Q: The target is a Flavobacteriia bacterium protein containing a type I restriction enzyme HsdR N-terminal domain. Its sequence, possibly just one domain, is: MFHKLSFPATELKLQKKEAKIQVFCLIRKKWLNLTPEEWVRQHVIAYLIRSQQIPASRIAVEKSFHYHDRKKRWDIVSYDGHGQPEILVECKAPEVPVTEETLHQISAYQHVVKARKLILTNGIDCLSFDGIRWHRGIESI

The starting design is a 78-residue minibinder: NENLSEEQKKLMEDAKELVLFAKEQNVNQFYLESLGVTFYLKPDGSVEVEYEDEEGISEEDKKLIEAMKELFEKERNQ

The predicted pose of the binder on its target:
Amino acid sequence: MFHKLSFPATELKLQKKEAKIQVFCLIRKKWLNLTPEEWVRQHVIAYLIRSQQIPASRIAVEKSFHYHDRKKRWDIVSYDGHGQPEILVECKAPEVPVTEETLHQISAYQHVVKARKLILTNGIDCLSFDGIRWHRGIESI
Amino acid sequence: NENLSEEQKKLMEDAKELVLFAKEQNVNQFYLESLGVTFYLKPDGSVEVEYEDEEGISEEDKKLIEAMKELFEKERNQ
């Protein structure tokens, strides 16, 4: 069962294939079987494009960065007009709690990537960090 | 409706599932790739249809799309 997310009415391309509902990812240019986490990811992508007016060409999915000897994968990364990472997003399934502890753990990566904003969301709750303070709510994206 | 091909019957069944899913999930539009059509679910309960290439759609498929639109409007106004 898929939870109703906290996003505004969202434009998503859906189809049914082989008894499964699929969602079209504008970034990967392909149909994906719908899972709870993918549902959240696609809502965030749609919100970034429509509400934040970020062109799809400046959005990447499942992007990894290296931090010394470690590697961190982000679900969604947006880039500014100069090709630098601007927004980093970690998505969780709706049933997974979003906590300040988790957000604190991922904030350690911000100084290395120098992104303007970090976002942790399960599609119901959202925590974001702008480099100075933490914000709550989907609208903080 | 009376002489729908097996393919058209499958598309109608898929559309029924999609509109119910969209209603439940607060999605205001969805796309049927095989027909090249997007349905917009308006707040007043009406459904609008947008074709990618209307001239490339057969009259039989246009009738199917209109039947889908009417079905979706019924499902939304229950």

What is the site like?

A: It spans target strands, including Leu12 through Lys17, Ile21 and Trp31, loop residues such as Phe2, Glu11 and Leu34, and a helix bearing Trp39. All the structures and effects discussed here are computed predictions, with none measured.

Q: What does changing the binder's Asp14 to Tyr do?

A: Asp14, in the first helix, has no assignable contacts because the starting design cannot be placed reliably on the target. The predicted effect is negative. Placement stays uncertain, so contacts offer no explanation.

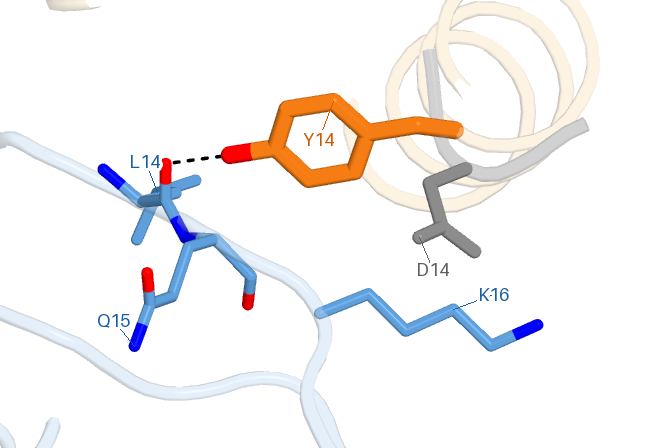
Asp14 to Tyr near target Leu14, Gln15 and Lys16, with the old side chain gray, the new one orange and target residues blue. Only one of the repeated predictions is pictured each time, with dashes for its possible hydrogen bonds; only those that persist from model to model count as bonds in the text.

Q: And Phe30 to Glu, in the binder's first strand?

A: Phe30's partners are likewise unknown. This substitution has a negative predicted effect. No dependable binding mode emerges, though a charge may be unwelcome at this hydrophobic position.

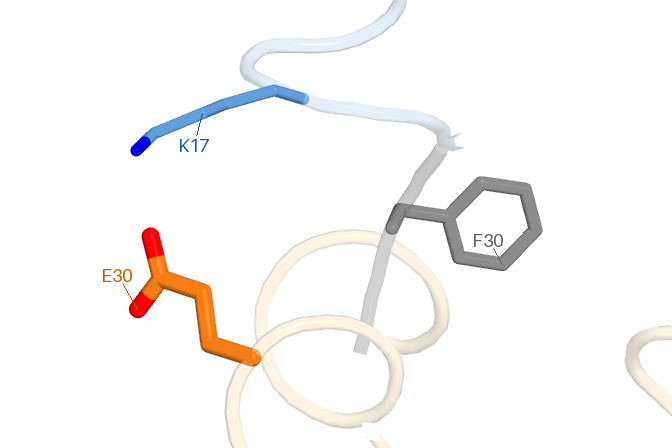
Phe30 to Glu near target Lys17, with the old binder overlaid on the new pose.

Q: What about its neighbor, Tyr31 to Met?

A: What the ring touches is unresolved, and the predicted effect is neutral. The mutant's placement is also doubtful, so the starting design remains the incumbent, the best so far.

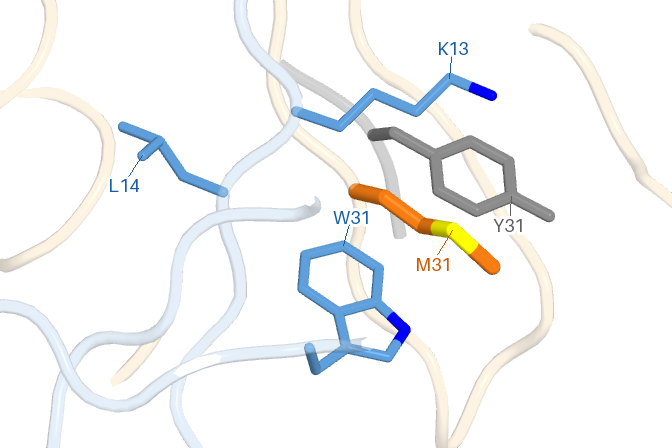
Tyr31 to Met beside target Lys13, Leu14 and Trp31.

Q: How does Glu17 to Gln fare, in the binder's first helix?

A: Glu17 has no established partner in this design. The effect is predicted to be negative. Losing the charge may matter, but there is no trustworthy complex to show how.

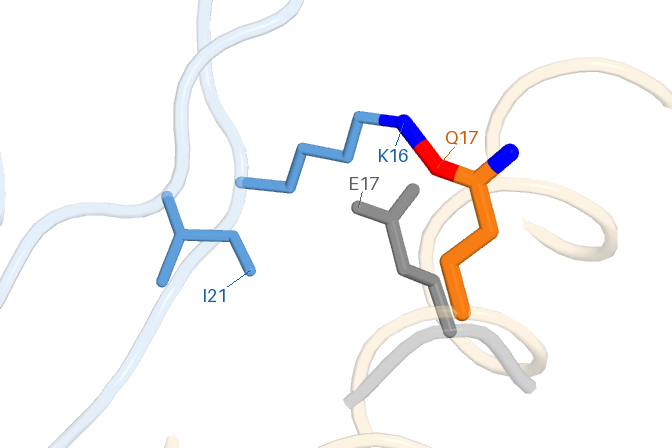
Glu17 to Gln with target Lys16 and Ile21.

Q: Suppose the binder's Leu18 goes to Tyr?

A: This helical leucine's contacts are uncertain. Here the predicted effect is negative. The mutant has no settled position either, so a poor fit for the larger ring is only a guess.

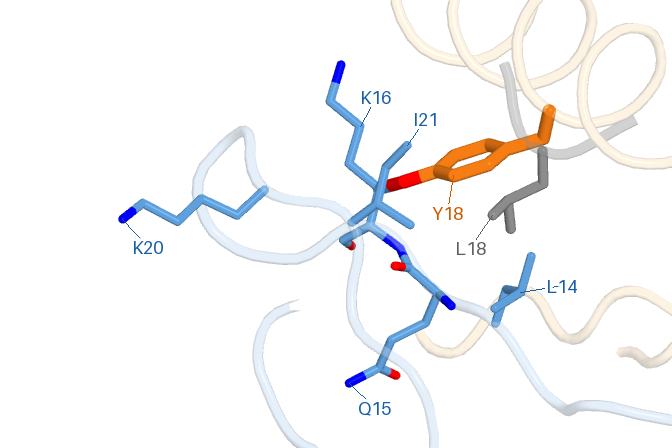
Leu18 to Tyr among target Leu14, Gln15, Lys16, Lys20 and Ile21.

Q: What happens with Asn28 to Asp, in a binder loop?

A: No contacts can be assigned to Asn28, and the predicted effect is neutral. Asp28 can be located, resting against target Glu11. Repulsion between the two acids may offset any benefit.

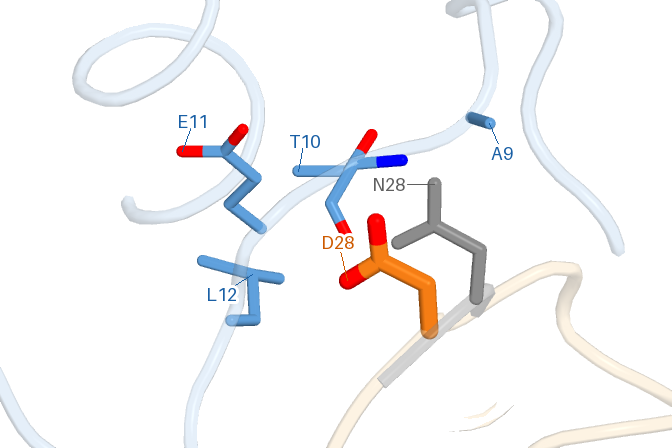
Asn28 to Asp alongside target Ala9, Thr10, Glu11 and Leu12.

Q: And the binder's Leu18 to Glu?

A: Again the leucine's partners are undefined. The prediction is a negative effect, with the complex still unresolved. Since Tyr and Glu both do worse, this helix position may prefer a moderately sized nonpolar side chain.

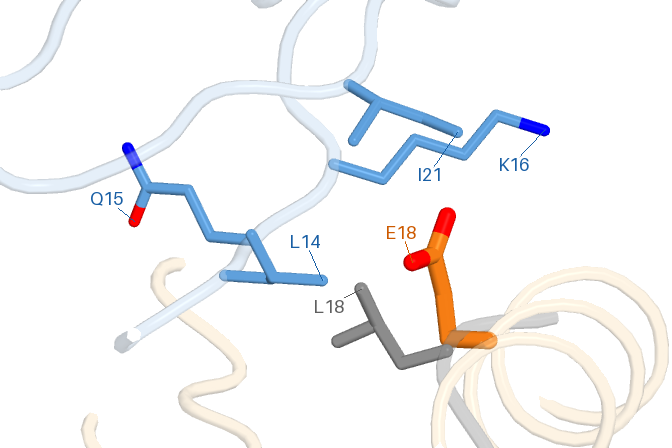
Leu18 to Glu near target Leu14, Gln15, Lys16 and Ile21.

Q: What does Glu33 to Ala do, in a binder loop?

A: Glu33 has no identifiable contact in the incumbent. Trimming it is predicted to be neutral, and the binder's position remains unclear.

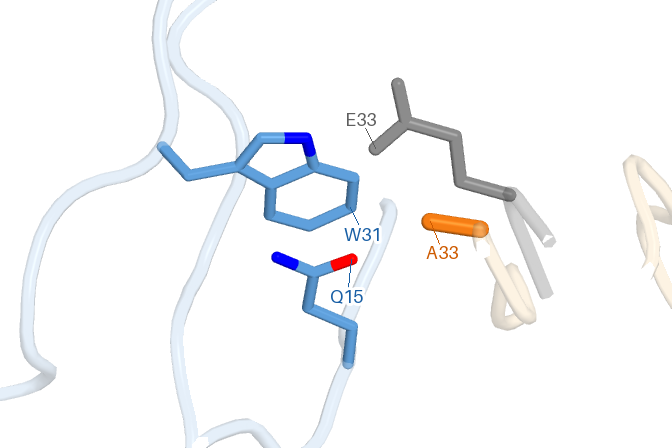
Glu33 to Ala with target Gln15 and Trp31.

Q: And Glu33 to Tyr?

A: From the same uncertain starting point, the predicted effect is again neutral. Neither a small side chain nor an aromatic one settles the binder onto the target.

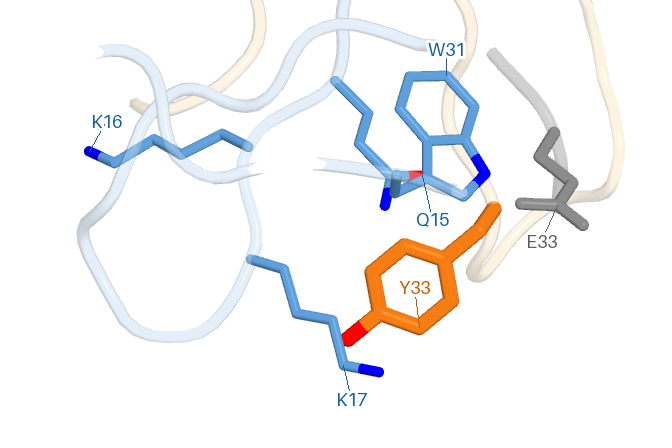
Glu33 to Tyr near target Gln15, Lys16, Lys17 and Trp31.

Q: What about Arg76 to Tyr, in the binder's second helix?

A: Arg76 has no known partner on the target. The predicted effect is positive, and this mutant becomes the incumbent. The binder can now be placed, yet Tyr76 makes no consistent contact with the target. The benefit may be indirect, perhaps through the binder's own fold.

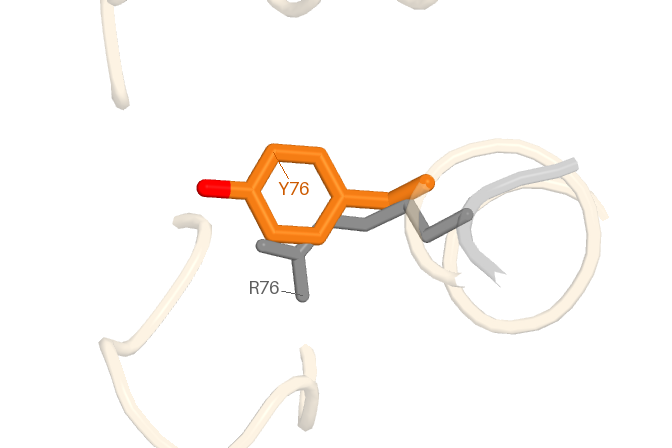
Arg76 to Tyr, with no target residue close enough to draw.

Q: With Tyr76 in place, what does the binder's Asp14 to Gln do?

A: In the incumbent, Asp14 lies against target Lys16 and forms a salt bridge with it. The substitution's predicted effect is negative. Reliable placement is lost, plausibly because neutral Gln, like Tyr earlier, cannot supply the opposite charge.

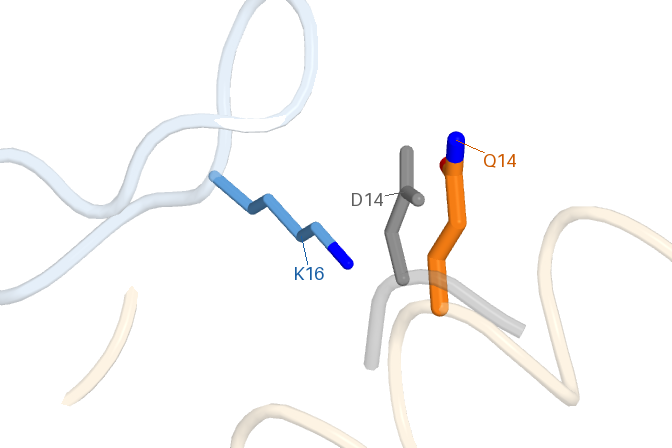
Asp14 to Gln beside target Lys16.

Q: How about the binder's Phe30 to Leu?

A: Phe30 rests against target Leu14. The predicted effect is strongly positive, so the incumbent now carries both Leu30 and Tyr76. Leu30 keeps that contact, while binder Gln25 gains a hydrogen bond to target Trp39 and binder Gln29 gains a backbone hydrogen bond with target Leu14. The smaller side chain probably lets the strand seat better while remaining hydrophobic, unlike Glu.

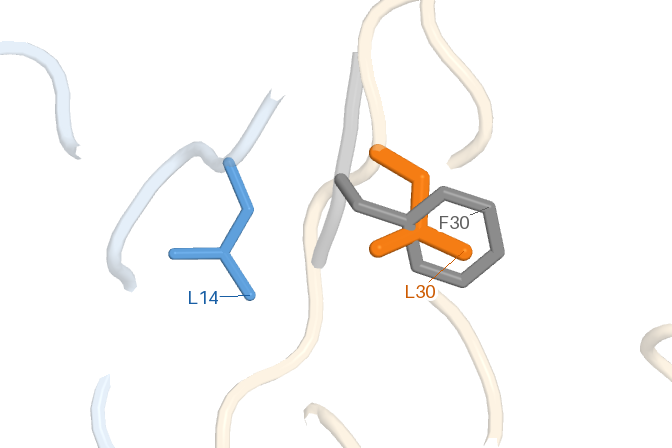
Phe30 to Leu against target Leu14.

Q: What follows from Gln29 to Arg, on the same binder strand?

A: Gln29 pairs its backbone with target Leu12 and Leu14 and touches Lys13. The predicted effect is neutral, so Gln stays. Arg29 touches target Glu11 and Lys13 and keeps the bond to Leu14, but not to Leu12. Binder Glu33 gains contact with target Lys17, while binder Leu30 loses target Leu14. These gains and losses may cancel.

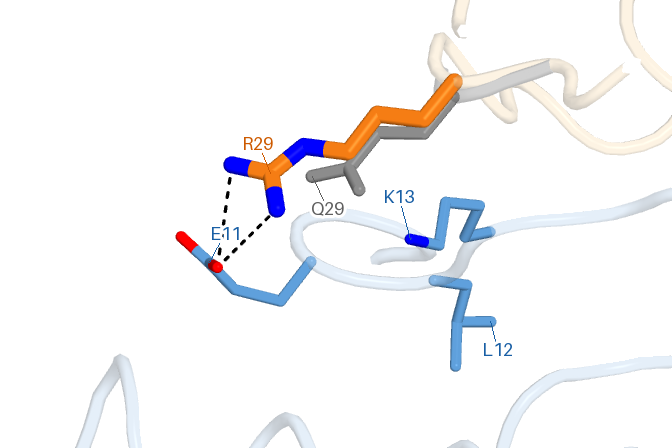
Gln29 to Arg with target Glu11, Leu12 and Lys13.

Q: And Phe21 to Met, in the binder's first helix?

A: Phe21 nestles among target Phe2, Leu14, Ile21, Leu34 and Trp39. A strongly negative effect is predicted. Met21 no longer reaches Leu34 or Trp39. Binder Leu18 also loses target Ile21, binder Gln25 its bond to Trp39, and binder Leu30 its contact with Leu14. The broad ring seems to fill a hydrophobic pocket and hold its neighbors in position, which a slender, flexible chain does less well.

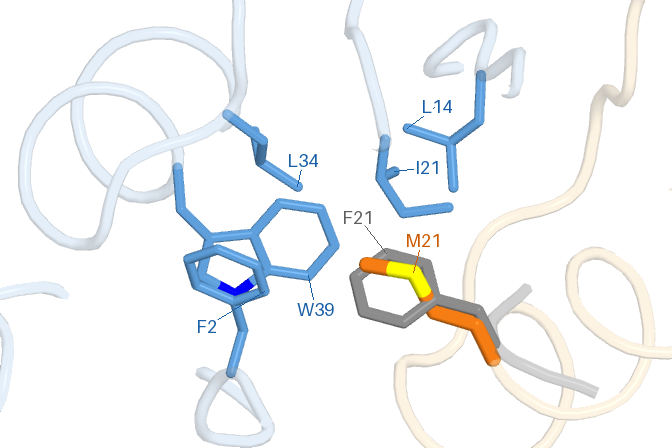
Phe21 to Met among target Phe2, Leu14, Ile21, Leu34 and Trp39.

Q: What does the binder's Leu18 to Ile do?

A: Leu18 now lies across target Leu14, Gln15, Lys16 and Ile21. The predicted effect comes out negative. Ile18 keeps these contacts except Lys16, and binder Glu33 picks up target Lys17. Together with Tyr and Glu, this suggests that leucine's shape matters as well as its hydrophobicity, since Ile branches nearer the backbone.

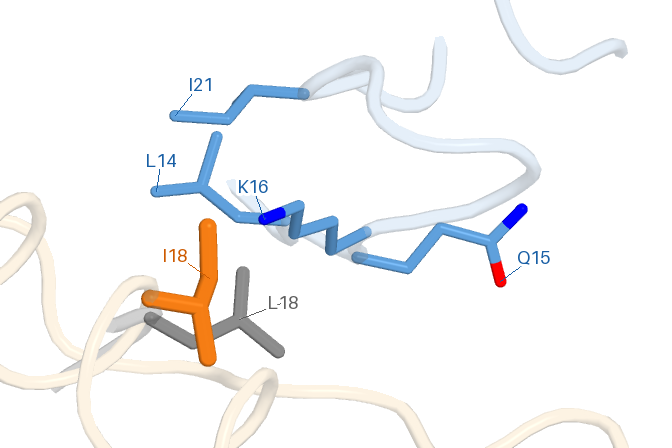
Leu18 to Ile beside target Leu14, Gln15, Lys16 and Ile21.

Q: What about Glu24 to Lys, further along that helix?

A: Glu24 only grazes target Lys4. Reversing the charge has a negative predicted effect. Lys24 grazes it too, but binder Gln25 loses its hydrogen bond to target Trp39, and binder Val27 and Leu30 part from target Trp39 and Leu14, respectively. Repulsion between the lysines might shift the binder, though so faint a contact is weak evidence.

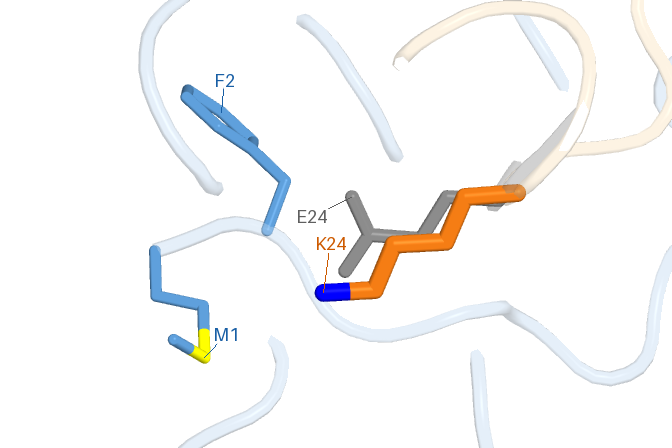
Glu24 to Lys near target Met1 and Phe2.

Q: And the binder's Asn28 to Ile?

A: In the incumbent, this loop residue leans on target Glu11. The effect is predicted to be strongly negative. Ile28 keeps that contact and adds a backbone hydrogen bond with target Thr10, while binder Gln29 also reaches Glu11. Those gains do not explain the result. Perhaps the loop needs a backbone shape that Asn and Asp adopt more easily than branched Ile.

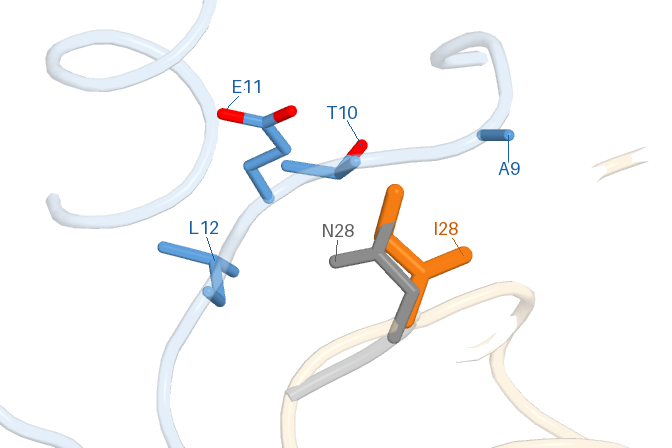
Asn28 to Ile alongside target Ala9, Thr10, Glu11 and Leu12.

Q: How does the binder's Glu17 to Asp fare?

A: Glu17 lies along target Lys16 and forms a salt bridge with it. The predicted effect is neutral, and the incumbent stands. The shorter Asp17 loses the packing but keeps the bridge. Given the earlier result with Gln, charge appears to matter more than length.

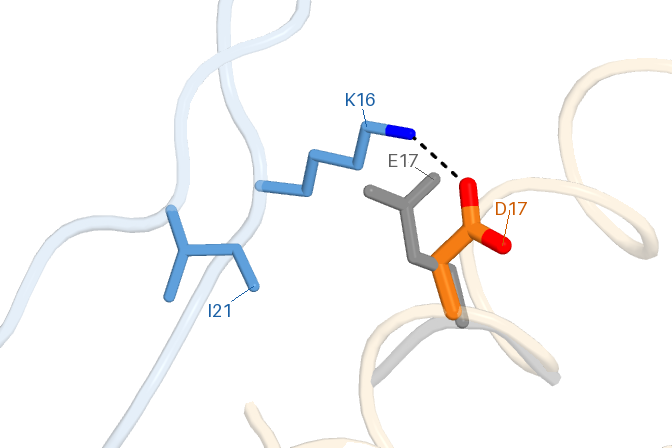
Glu17 to Asp with target Lys16 and Ile21.

Q: Which design is best overall?

A: The one combining Arg76 to Tyr with Phe30 to Leu. Its predicted effect relative to the start is strongly positive, and its interface is modelled with confidence: NENLSEEQKKLMEDAKELVLFAKEQNVNQLYLESLGVTFYLKPDGSVEVEYEDEEGISEEDKKLIEAMKELFEKEYNQ

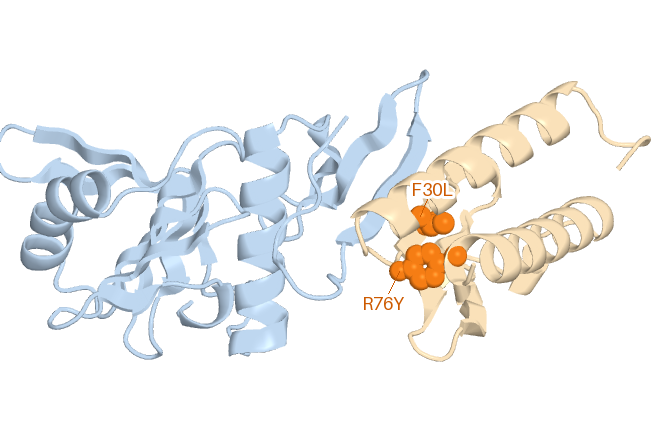
The final complex, with the target pale blue, the binder pale orange, and the substituted Leu30 and Tyr76 as orange spheres.

Q: So what does this target want from a binder?

A: The predictions favor a hydrophobic center with closely matched shapes: aromatic Phe21 in the pocket lined by target Phe2, Leu14, Ile21, Leu34 and Trp39, with binder Leu18 and Leu30 against target Leu14. Beside it, binder Gln29 and Tyr31 pair their backbones with the target strand, while polar Gln25 and nonpolar Val27 engage target Trp39.

They also favor acids at binder positions 14 and 17, facing target Lys16, and Tyr over Arg at 76, away from the interface. Binder Glu33 forms a salt bridge with target Lys17. Position 29 accepts Arg, but the tolerance at 31 and 33 is seen only in the starting design, whose placement is uncertain.

On the binder, the predictions argue against removing the charge at 14 or 17, replacing Leu18 with Tyr, Glu or Ile, placing Lys at 24, or using Phe or Glu at 30. They weigh most heavily against Met at 21 and Ile at 28.